Designing a minibinder against a FadR family regulator

The target is a FadR family transcriptional regulator from Eubacteriales.

Target sequence, possibly a single domain: MKAERINVTESVLQYLTGHIQSGQWAVGSKIPSENQLTERLGVSRASVRVAIQQLIGVGVLESVHGKGTFLRDDRVETLLTGASQITPADCADIRAVLQFRRILEPEAAALAAKNATKAQIGRLHELTGRLPALRGQKSEFVRCDMAFHEELCRASGNHLLVKSLHEVFEQTVRNHEQLTQRFGEQDALFFHPMILNAVEVHNDNLARALMQAHILQNYDKV

Starting minibinder: MTPEELIIELAEELREGSRSPDPKEALKRLARKLRRIARNISSSDPQVRRVIRRMLRYVQFLLREQ

Computed backbone of the complex, before any changes:
């Protein structure tokens, strides 16, 4: 009885997450109602509601009274991994975000200087080269800026750095008007080429120092 | 002092100068310091000299924005 109910709720979760992950429901769109899902799946309304509330609880879905349930964030696997994960809400404290980045990213840059592959260096060059053309295009600029930082974390060879900083970079892109835009675009344009050059020539100490200097400039502007 | 320590010290000076009661004068002073450092860095450290020169251009940009 209880085991069978748990399996039904898991089946509803798999149905919902499958449609989200396949892109059948776009972020910001309304998903089928509880009644429609009950009919489609041939399950109890209680099982559908439990599955929906679970996805609301982790930030995938949002209920808007009188309007329905909407897809808020399509990163289902990331958001369902549990309470120990850095969440969008954790990133609301801009000072904590910058302190976290200041602690970790200089070391990620130093490790990238030791560990980056030729392919990763190539991607860093592409991101650095693209950035000047994105001036004045705030969303695209911040996305390209954060992609450079995330690629450095990948190039570090340490998957925990990638995992730990991923949500921080995603939230910086999503909330760009509130986070890194106060200093303008010139900080990234000046520091990214210098950091990349240090990484390319395998100067880990210089890469660390330049990344620390880069993040330090943003720290006091918040 | 290592080149890395120098870069961190200069970044701290930039941060403190920007927060000072007279940011324009602090940044002018830092620009003069950066010019001296760039001239005095050995040819054996061309990478560090490039960094210092780029920091100088950044400080000069900030001075124009004051």
């Amino acid at each position: 009885m209880k085991a069978e109910r748990i399996n039904v709720t898991e089946s509803v979760l798999q149905y919902l997450t499958g449609h989200i992950q396949s892109g059948q429901w776009a972020v910001g769109s309304k998903i089928p109602s509880e009644n429609q899902l009950t009919e489609r799946l041939g399950v109890s309304r209680a099982s559908v509601r439990v599955a929906i509330q679970q996805l609301i609880g982790v930030g995938v879905l949002e209920s808007v009274h009188g309007k329905g349930t909407f897809l808020r964030d399509d990163r289902v696997e990331t958001l369902l991994t549990g309470a120990s994960q850095i969440t969008p809400a954790d990133c609301a404290d801009i000072r904590a975000v910058l302190q976290f980045r200041r602690i970790l990213e200089p070391e990620a840059a130093a490790l990238a200087a030791k560990n980056a592959t030729k392919a990763q260096i190539g991607r860093l060059h592409e991101l650095t080269g693209r950035l000047p053309a994105l001036r004045g295009q705030k969303s695209e600029f911040v996305r390209c800026d954060m992609a450079f930082h995330e690629e450095l974390c990948r190039a570090s060879g340490n998957h925990l750095l990638v995992k730990s900083l991923h949500e921080v970079f995603e939230q910086t892109v999503r909330n760009h008007e509130q986070l890194t835009q106060r200093f303008g675009e010139q900080d990234a344009l000046f520091f990214h080429p210098m950091i990349l050059n240090a990484v390319e020539v395998h100067n880990d100490n210089l890469a660390r120092a330049l990344m620390q200097a880069h993040i330090l400039q943003n720290y006091d502007k918040v | 002092m290592t080149p890395e320590e120098l870069i961190i010290e200069l970044a701290e000076e930039l941060r403190e100068g920007s927060r000072s009661p007279d940011p324009k004068e602090a940044l002018k002073r830092l620009a003069r310091k950066l010019r001296r450092i760039a001239r005095n860095i050995s040819s054996s450290d061309p990478q560090v000299r490039r960094v210092i020169r780029r920091m100088l251009r950044y400080v000069q940009f900030l001075l124009r924005e004051q």

Every structure and outcome described here is a computed prediction, and none comes from a binding measurement.

The first candidate makes two substitutions in binder helix 3, Met55→Phe and Tyr58→Phe, and is predicted to bind more tightly than the starting design. Met55 has no lasting partner, whereas Phe55 rests against the target's Phe190. Position 58 loses its hydroxyl and its hydrogen bond to target Asp187 but keeps Gln186 and Phe190. Extra aromatic packing may outweigh the lost bond. Both substitutions pass into the incumbent, the best design so far.

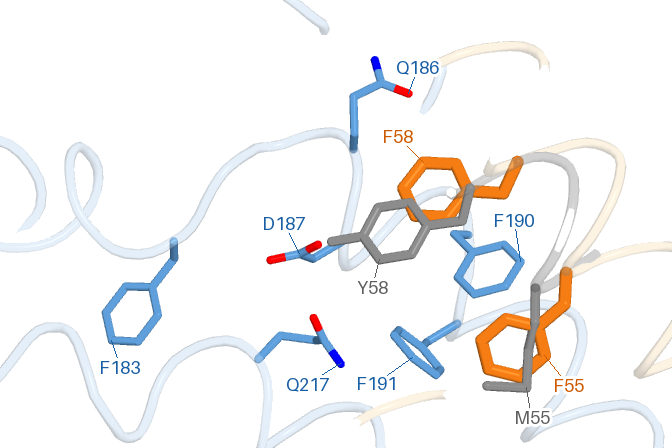
Tyr58→Phe and Met55→Phe near target Gln186, Asp187 and Phe190, with old side chains gray, new ones orange and target residues blue. Throughout, dashed lines are the polar contacts of just the one model drawn; the discussion ignores those that don't recur across predictions.

Glu12→Leu, Arg15→Gln and Arg54→Leu together underperform the incumbent in silico. The leucines keep their predecessors' target partners, Leu216 and Met194. Gln15 hydrogen-bonds to the Leu216 backbone but gives up arginine's salt bridge to target Asp220, and binder Phe55 slips from Phe190 to Phe191. Either change could contribute, and the candidate is dropped.

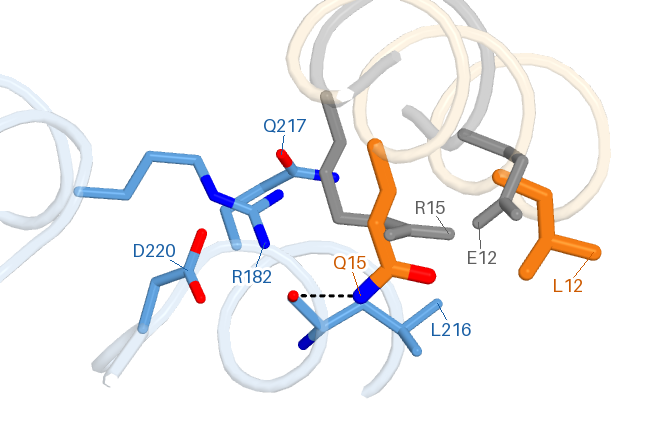
Arg15→Gln and Glu12→Leu beside target Leu216, Gln217 and Asp220.

Pairing Val51→Tyr with the reversion Phe55→Met puts the design far behind in the prediction. In the incumbent, Val51 sits against target Met194, Leu206 and Leu210, and Phe55 against Phe190. The candidate cannot be placed reliably on the target, so its contacts cannot tell us which substitution is responsible.

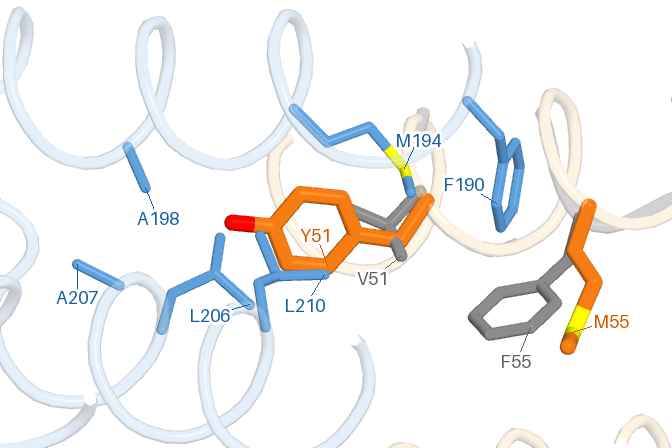
Val51→Tyr and Phe55→Met laid onto the incumbent's pose, near target Phe190, Met194, Leu206 and Leu210.

On its own, Phe58→Ile is predicted to destabilize the complex severely. The phenyl ring lies against target Gln186 and Phe190, and with isoleucine no dependable binding geometry emerges. A shorter side chain that branches next to the backbone probably cannot reach across this surface, and it may suit the helix less well.

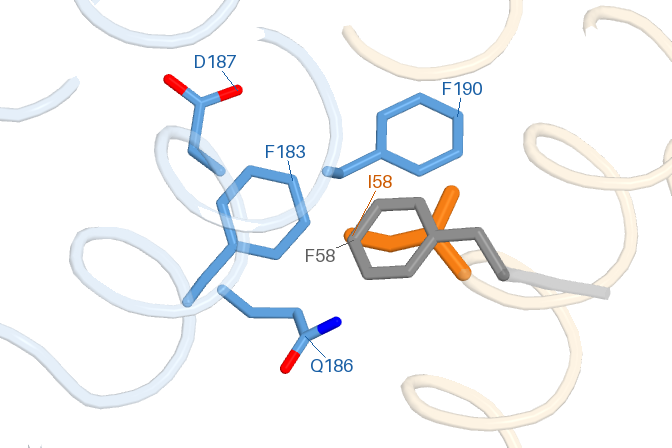
Phe58→Ile with target Phe183, Gln186, Asp187 and Phe190.

In helix 1, Ala11→Tyr and Arg19→His are expected to hurt badly. Ala11 fits against target Ala213 and makes a backbone hydrogen bond with Gln217, while Arg19 only grazes Gln217, Asp220 and Lys221. Tyrosine might crowd the close approach of the two alanines, but the modelled placement is too uncertain to confirm this.

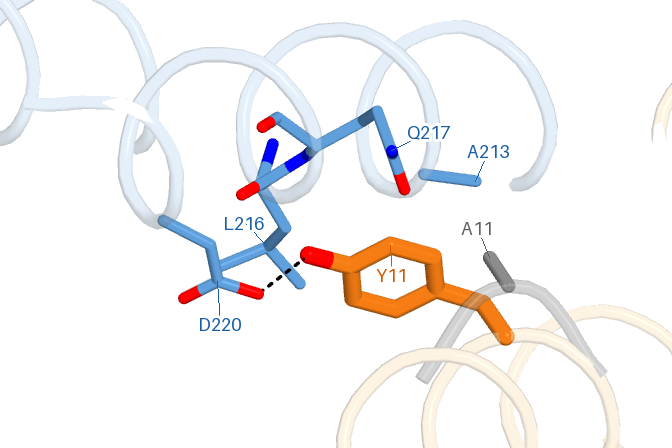
Ala11→Tyr opposite target Ala213, Leu216 and Gln217.

With Arg15→Ser and Arg19→Tyr, predicted binding is about unchanged. Serine forfeits the salt bridge to target Asp220, but the binder shifts, and Tyr19 hydrogen-bonds to target Arg182 while leaning on it and Lys221. The new contacts may offset the lost ones. The incumbent stays.

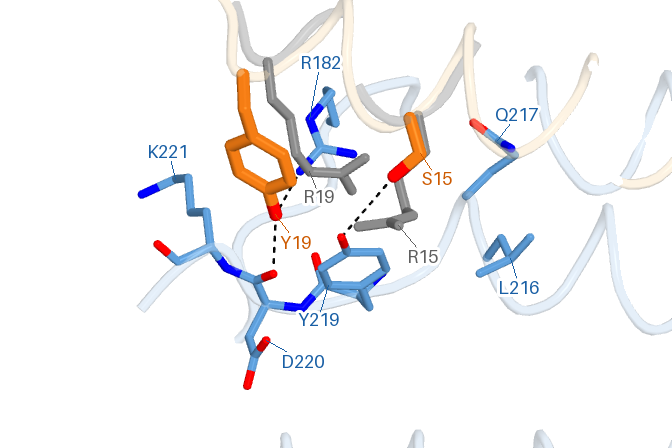
Arg19→Tyr and Arg15→Ser near target Arg182, Asp220 and Lys221, with the old binder laid onto the new pose.

The single substitution Arg50→Trp outperforms the incumbent in silico. Arginine at this helix 3 position merely brushes target Asn197, whereas tryptophan lies against both Asn197 and Met194. Its broad, rigid ring plausibly covers surface that a flexible, charged chain leaves exposed. Nearby, binder Ile7 gains target Leu210, although binder Gln47 and Val51 lose some packing. Trp50 is carried forward.

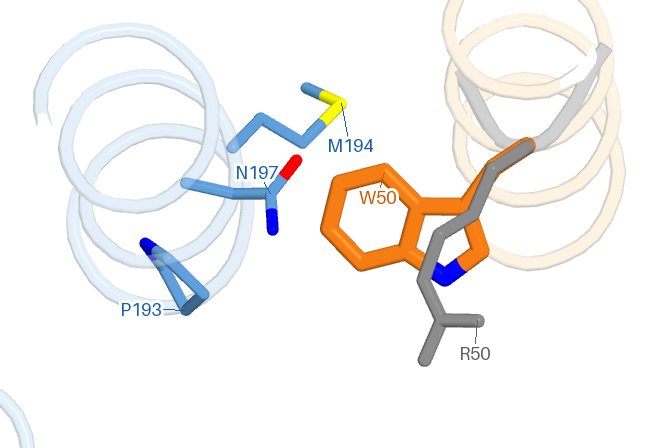
Arg50→Trp beside target Pro193, Met194 and Asn197.

Ser18→Arg with Glu65→Gln is predicted to bind far more tightly. Neither original residue engages the target steadily, and Gln65 does not either. Arg18, however, reaches from helix 1 to form a salt bridge with target Asp187, hydrogen-bond to Gln217 and lie along Phe183. Its length and positive charge make it the likelier source of the gain, though it is not tested alone. Both substitutions join the incumbent.

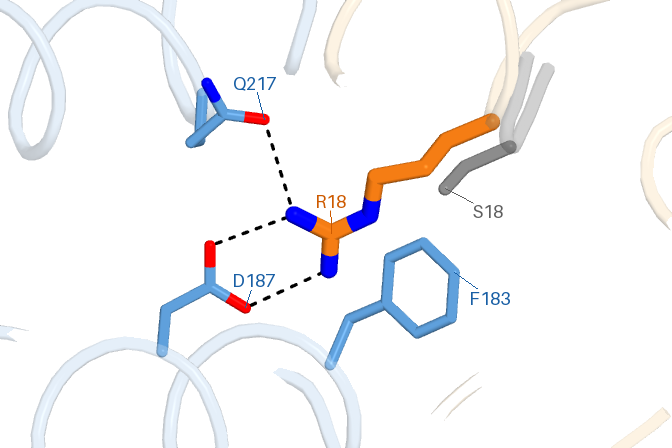
Ser18→Arg among target Phe183, Asp187 and Gln217.

A candidate carrying Gln47→Asn and Arg54→Tyr comes out roughly level in the prediction. Gln47 hydrogen-bonds to target Asn197 and Asn203, while the shorter asparagine just rests on Val201. Tyr54 covers target Phe190, Pro193 and Met194 but lacks arginine's hydrogen bond to the Phe190 backbone. Trading polar bonds for packing seems to bring no net benefit, and neither change is kept.

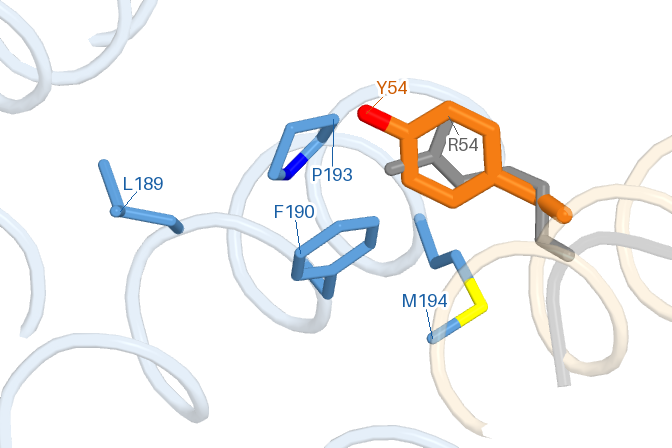
Arg54→Tyr near target Phe190, Pro193 and Met194.

Combining Arg18→Ile, Arg54→Leu and Phe58→Ile gives a design predicted to bind much more weakly. It removes the side chains that bond to target Asp187, Gln217 and the Phe190 backbone, and no trustworthy complex results. Since Ile58 is already very costly in an earlier prediction, this says little about either arginine.

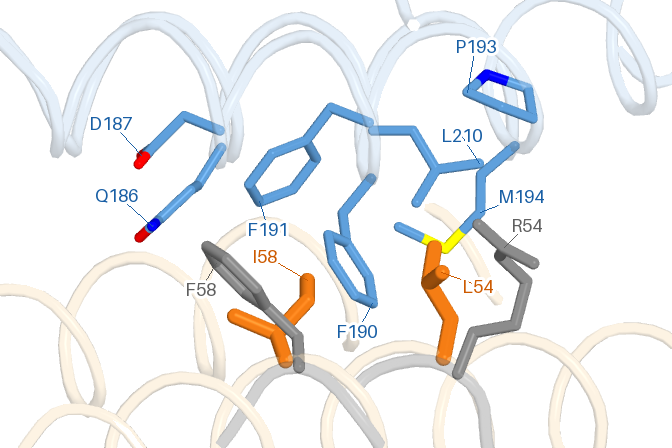
Phe58→Ile and Arg54→Leu laid onto the incumbent's pose, near target Gln186, Phe190 and Met194.

Leu6→Thr makes essentially no difference in silico. Neither side chain at this helix 1 position keeps contact with the target, which probably explains why a smaller, more polar residue is tolerated. The incumbent retains leucine.

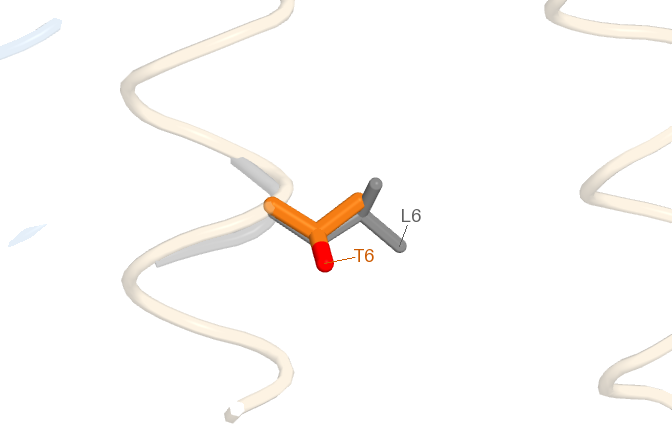
Leu6→Thr, with no target residue close enough to draw.

Together, Glu4→Asp, Ala11→Glu and Phe61→Leu are predicted to destabilize the complex greatly. Asp4 keeps target Asn205 but loses Ala209, and Leu61 still meets Gln186. Glu11 adds packing with target Leu216 and a hydrogen bond to Gln217, yet binder Glu12 loses Leu216 and binder Arg18 loses Phe183. A larger, charged residue at 11 may disturb its neighbours, though the contacts do not fully explain so large a drop.

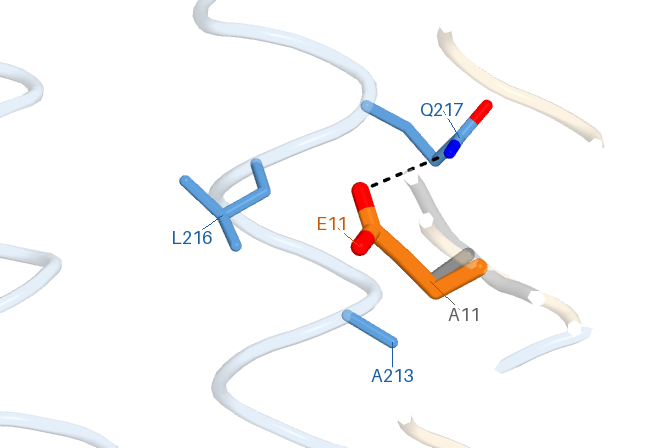
Ala11→Glu opposite target Ala213, Leu216 and Gln217.

The next candidate combines Glu4→Asp, Val51→Tyr and Leu63→Ala, and comes out ahead in the prediction. Tyr51 keeps valine's target partners Met194 and Leu210, adds Leu206 and Asn197, and hydrogen-bonds to Asn197 and the backbone of Met194 and Ala198. A ring tipped with a hydroxyl seems well matched to this partly greasy, partly polar site. Asp4 exchanges packing against target Asn205 and Ala209 for a hydrogen bond to Asn203, in a loop, while position 63 stays out of contact.

All three are kept. Both Tyr51 and Asp4 appear earlier in candidates that fall far behind, Tyr51 alongside the loss of Phe55, so a poor result for a combination need not rule out its members.

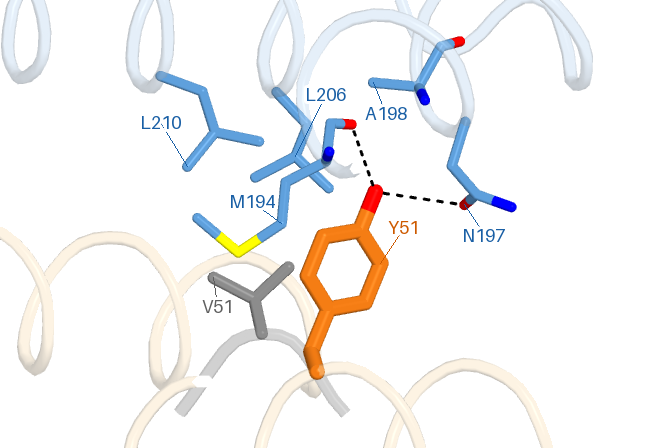
Val51→Tyr among target Met194, Asn197, Ala198, Leu206 and Leu210.

Phe58→Met is expected neither to help nor to hurt appreciably. Methionine touches the same target residues as the ring: Gln186, Asp187 and Phe190. Set beside the isoleucine result, this suggests that reach and shape matter more here than aromaticity. Phe58 remains.

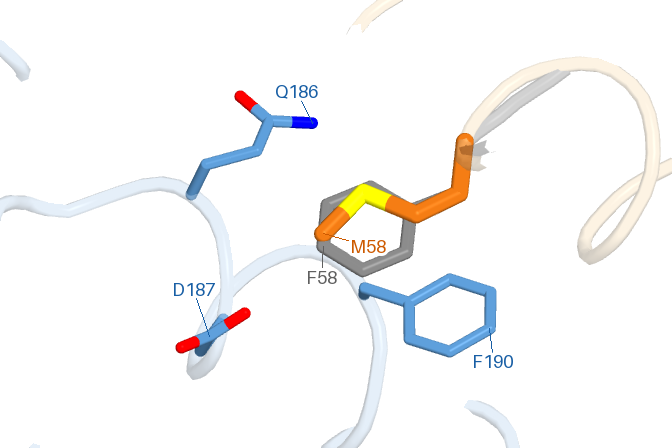
Phe58→Met with target Gln186, Asp187 and Phe190.

Asp4→Asn plus Gln47→Gly roughly ties with the incumbent in silico and is not adopted. Asparagine preserves the hydrogen bond to target Asn203, so that bond appears not to need a charge. Gln47 by now only skims target Asn197 and Val201, leaving little to lose when its side chain goes.

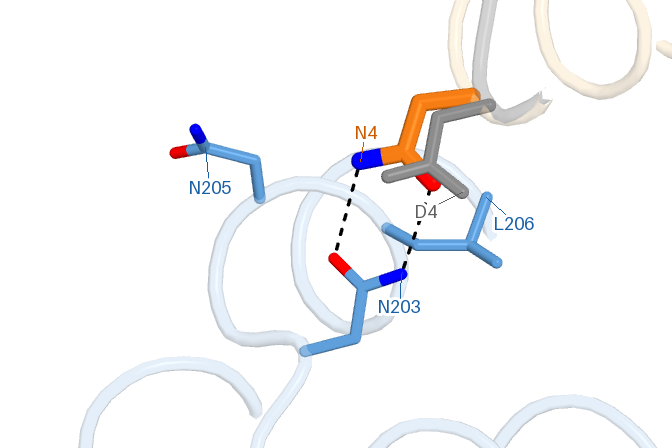
Asp4→Asn near target Asn203, Asn205 and Leu206.

After Phe61→Arg, computed binding stays about the same. Arginine makes only glancing contact with target Gln186, where the ring had rested, but binder Gln65 picks up a hydrogen bond to that residue, perhaps compensating. The incumbent keeps Phe61.

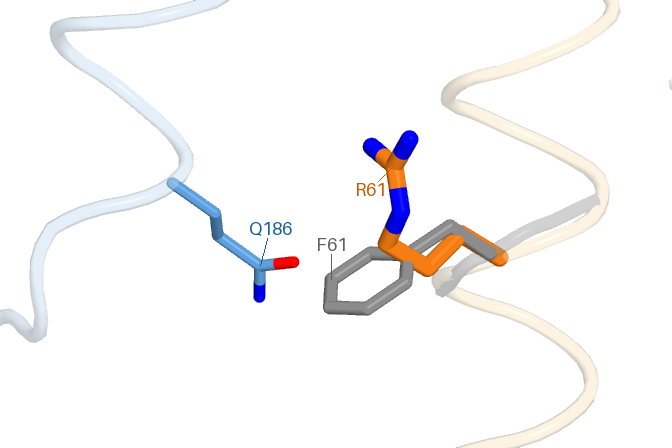
Phe61→Arg beside target Gln186.

Leu14→Asp with Phe61→Ile underperforms by a wide margin in silico. Leu14 lightly touches target Phe190 and Gln217, and Phe61 meets Gln186, but the candidate has no reliable placement to compare. Aspartate may put a charge into nonpolar surroundings or weaken helix 1, and Ile61 could also contribute.

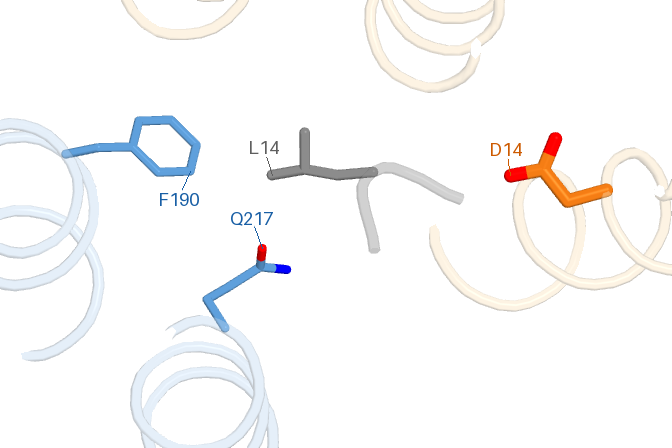
Leu14→Asp laid onto the incumbent's pose, near target Phe190 and Gln217.

The best design overall therefore carries Glu4→Asp, Ser18→Arg, Arg50→Trp, Val51→Tyr, Met55→Phe, Tyr58→Phe, Leu63→Ala and Glu65→Gln. It comes out far ahead of the starting design in the prediction, with a confidently modelled interface.

Final sequence: MTPDELIIELAEELREGRRSPDPKEALKRLARKLRRIARNISSSDPQVRWYIRRFLRFVQFLARQQ

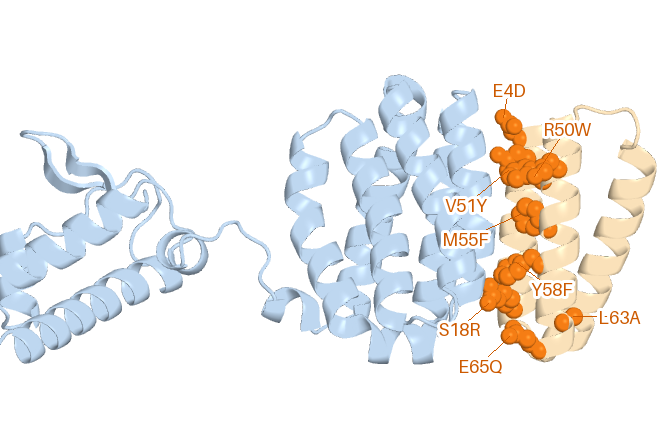
The final complex, with the target pale blue, the binder pale orange and side chains that differ from the start as orange spheres.

The predictions favor a binder whose helix 3 lays large side chains along the target from Gln186 to Asn197. That means tryptophan at 50 over Pro193, Met194 and Asn197, tyrosine at 51 combining packing with hydrogen bonds, and phenylalanine at 55 against Phe190 and Met194. Position 58 wants a nonpolar residue with reach, either phenylalanine or methionine. Binder Arg54 adds hydrogen bonds to the target backbone.

From helix 1, they favor arginines facing the target's acids, most clearly Arg18 at Asp187, with the more replaceable Arg15 and Arg19 at Asp220. Binder Ile7 and Ile8 cover target Leu206, and aspartate or asparagine at 4 bonds to Asn203. Binder positions 6, 47 and 61 show some tolerance. The clearest thing to avoid is isoleucine at 58. Larger residues at 11 and aspartate at 14 also look risky, although that evidence comes only from combined substitutions.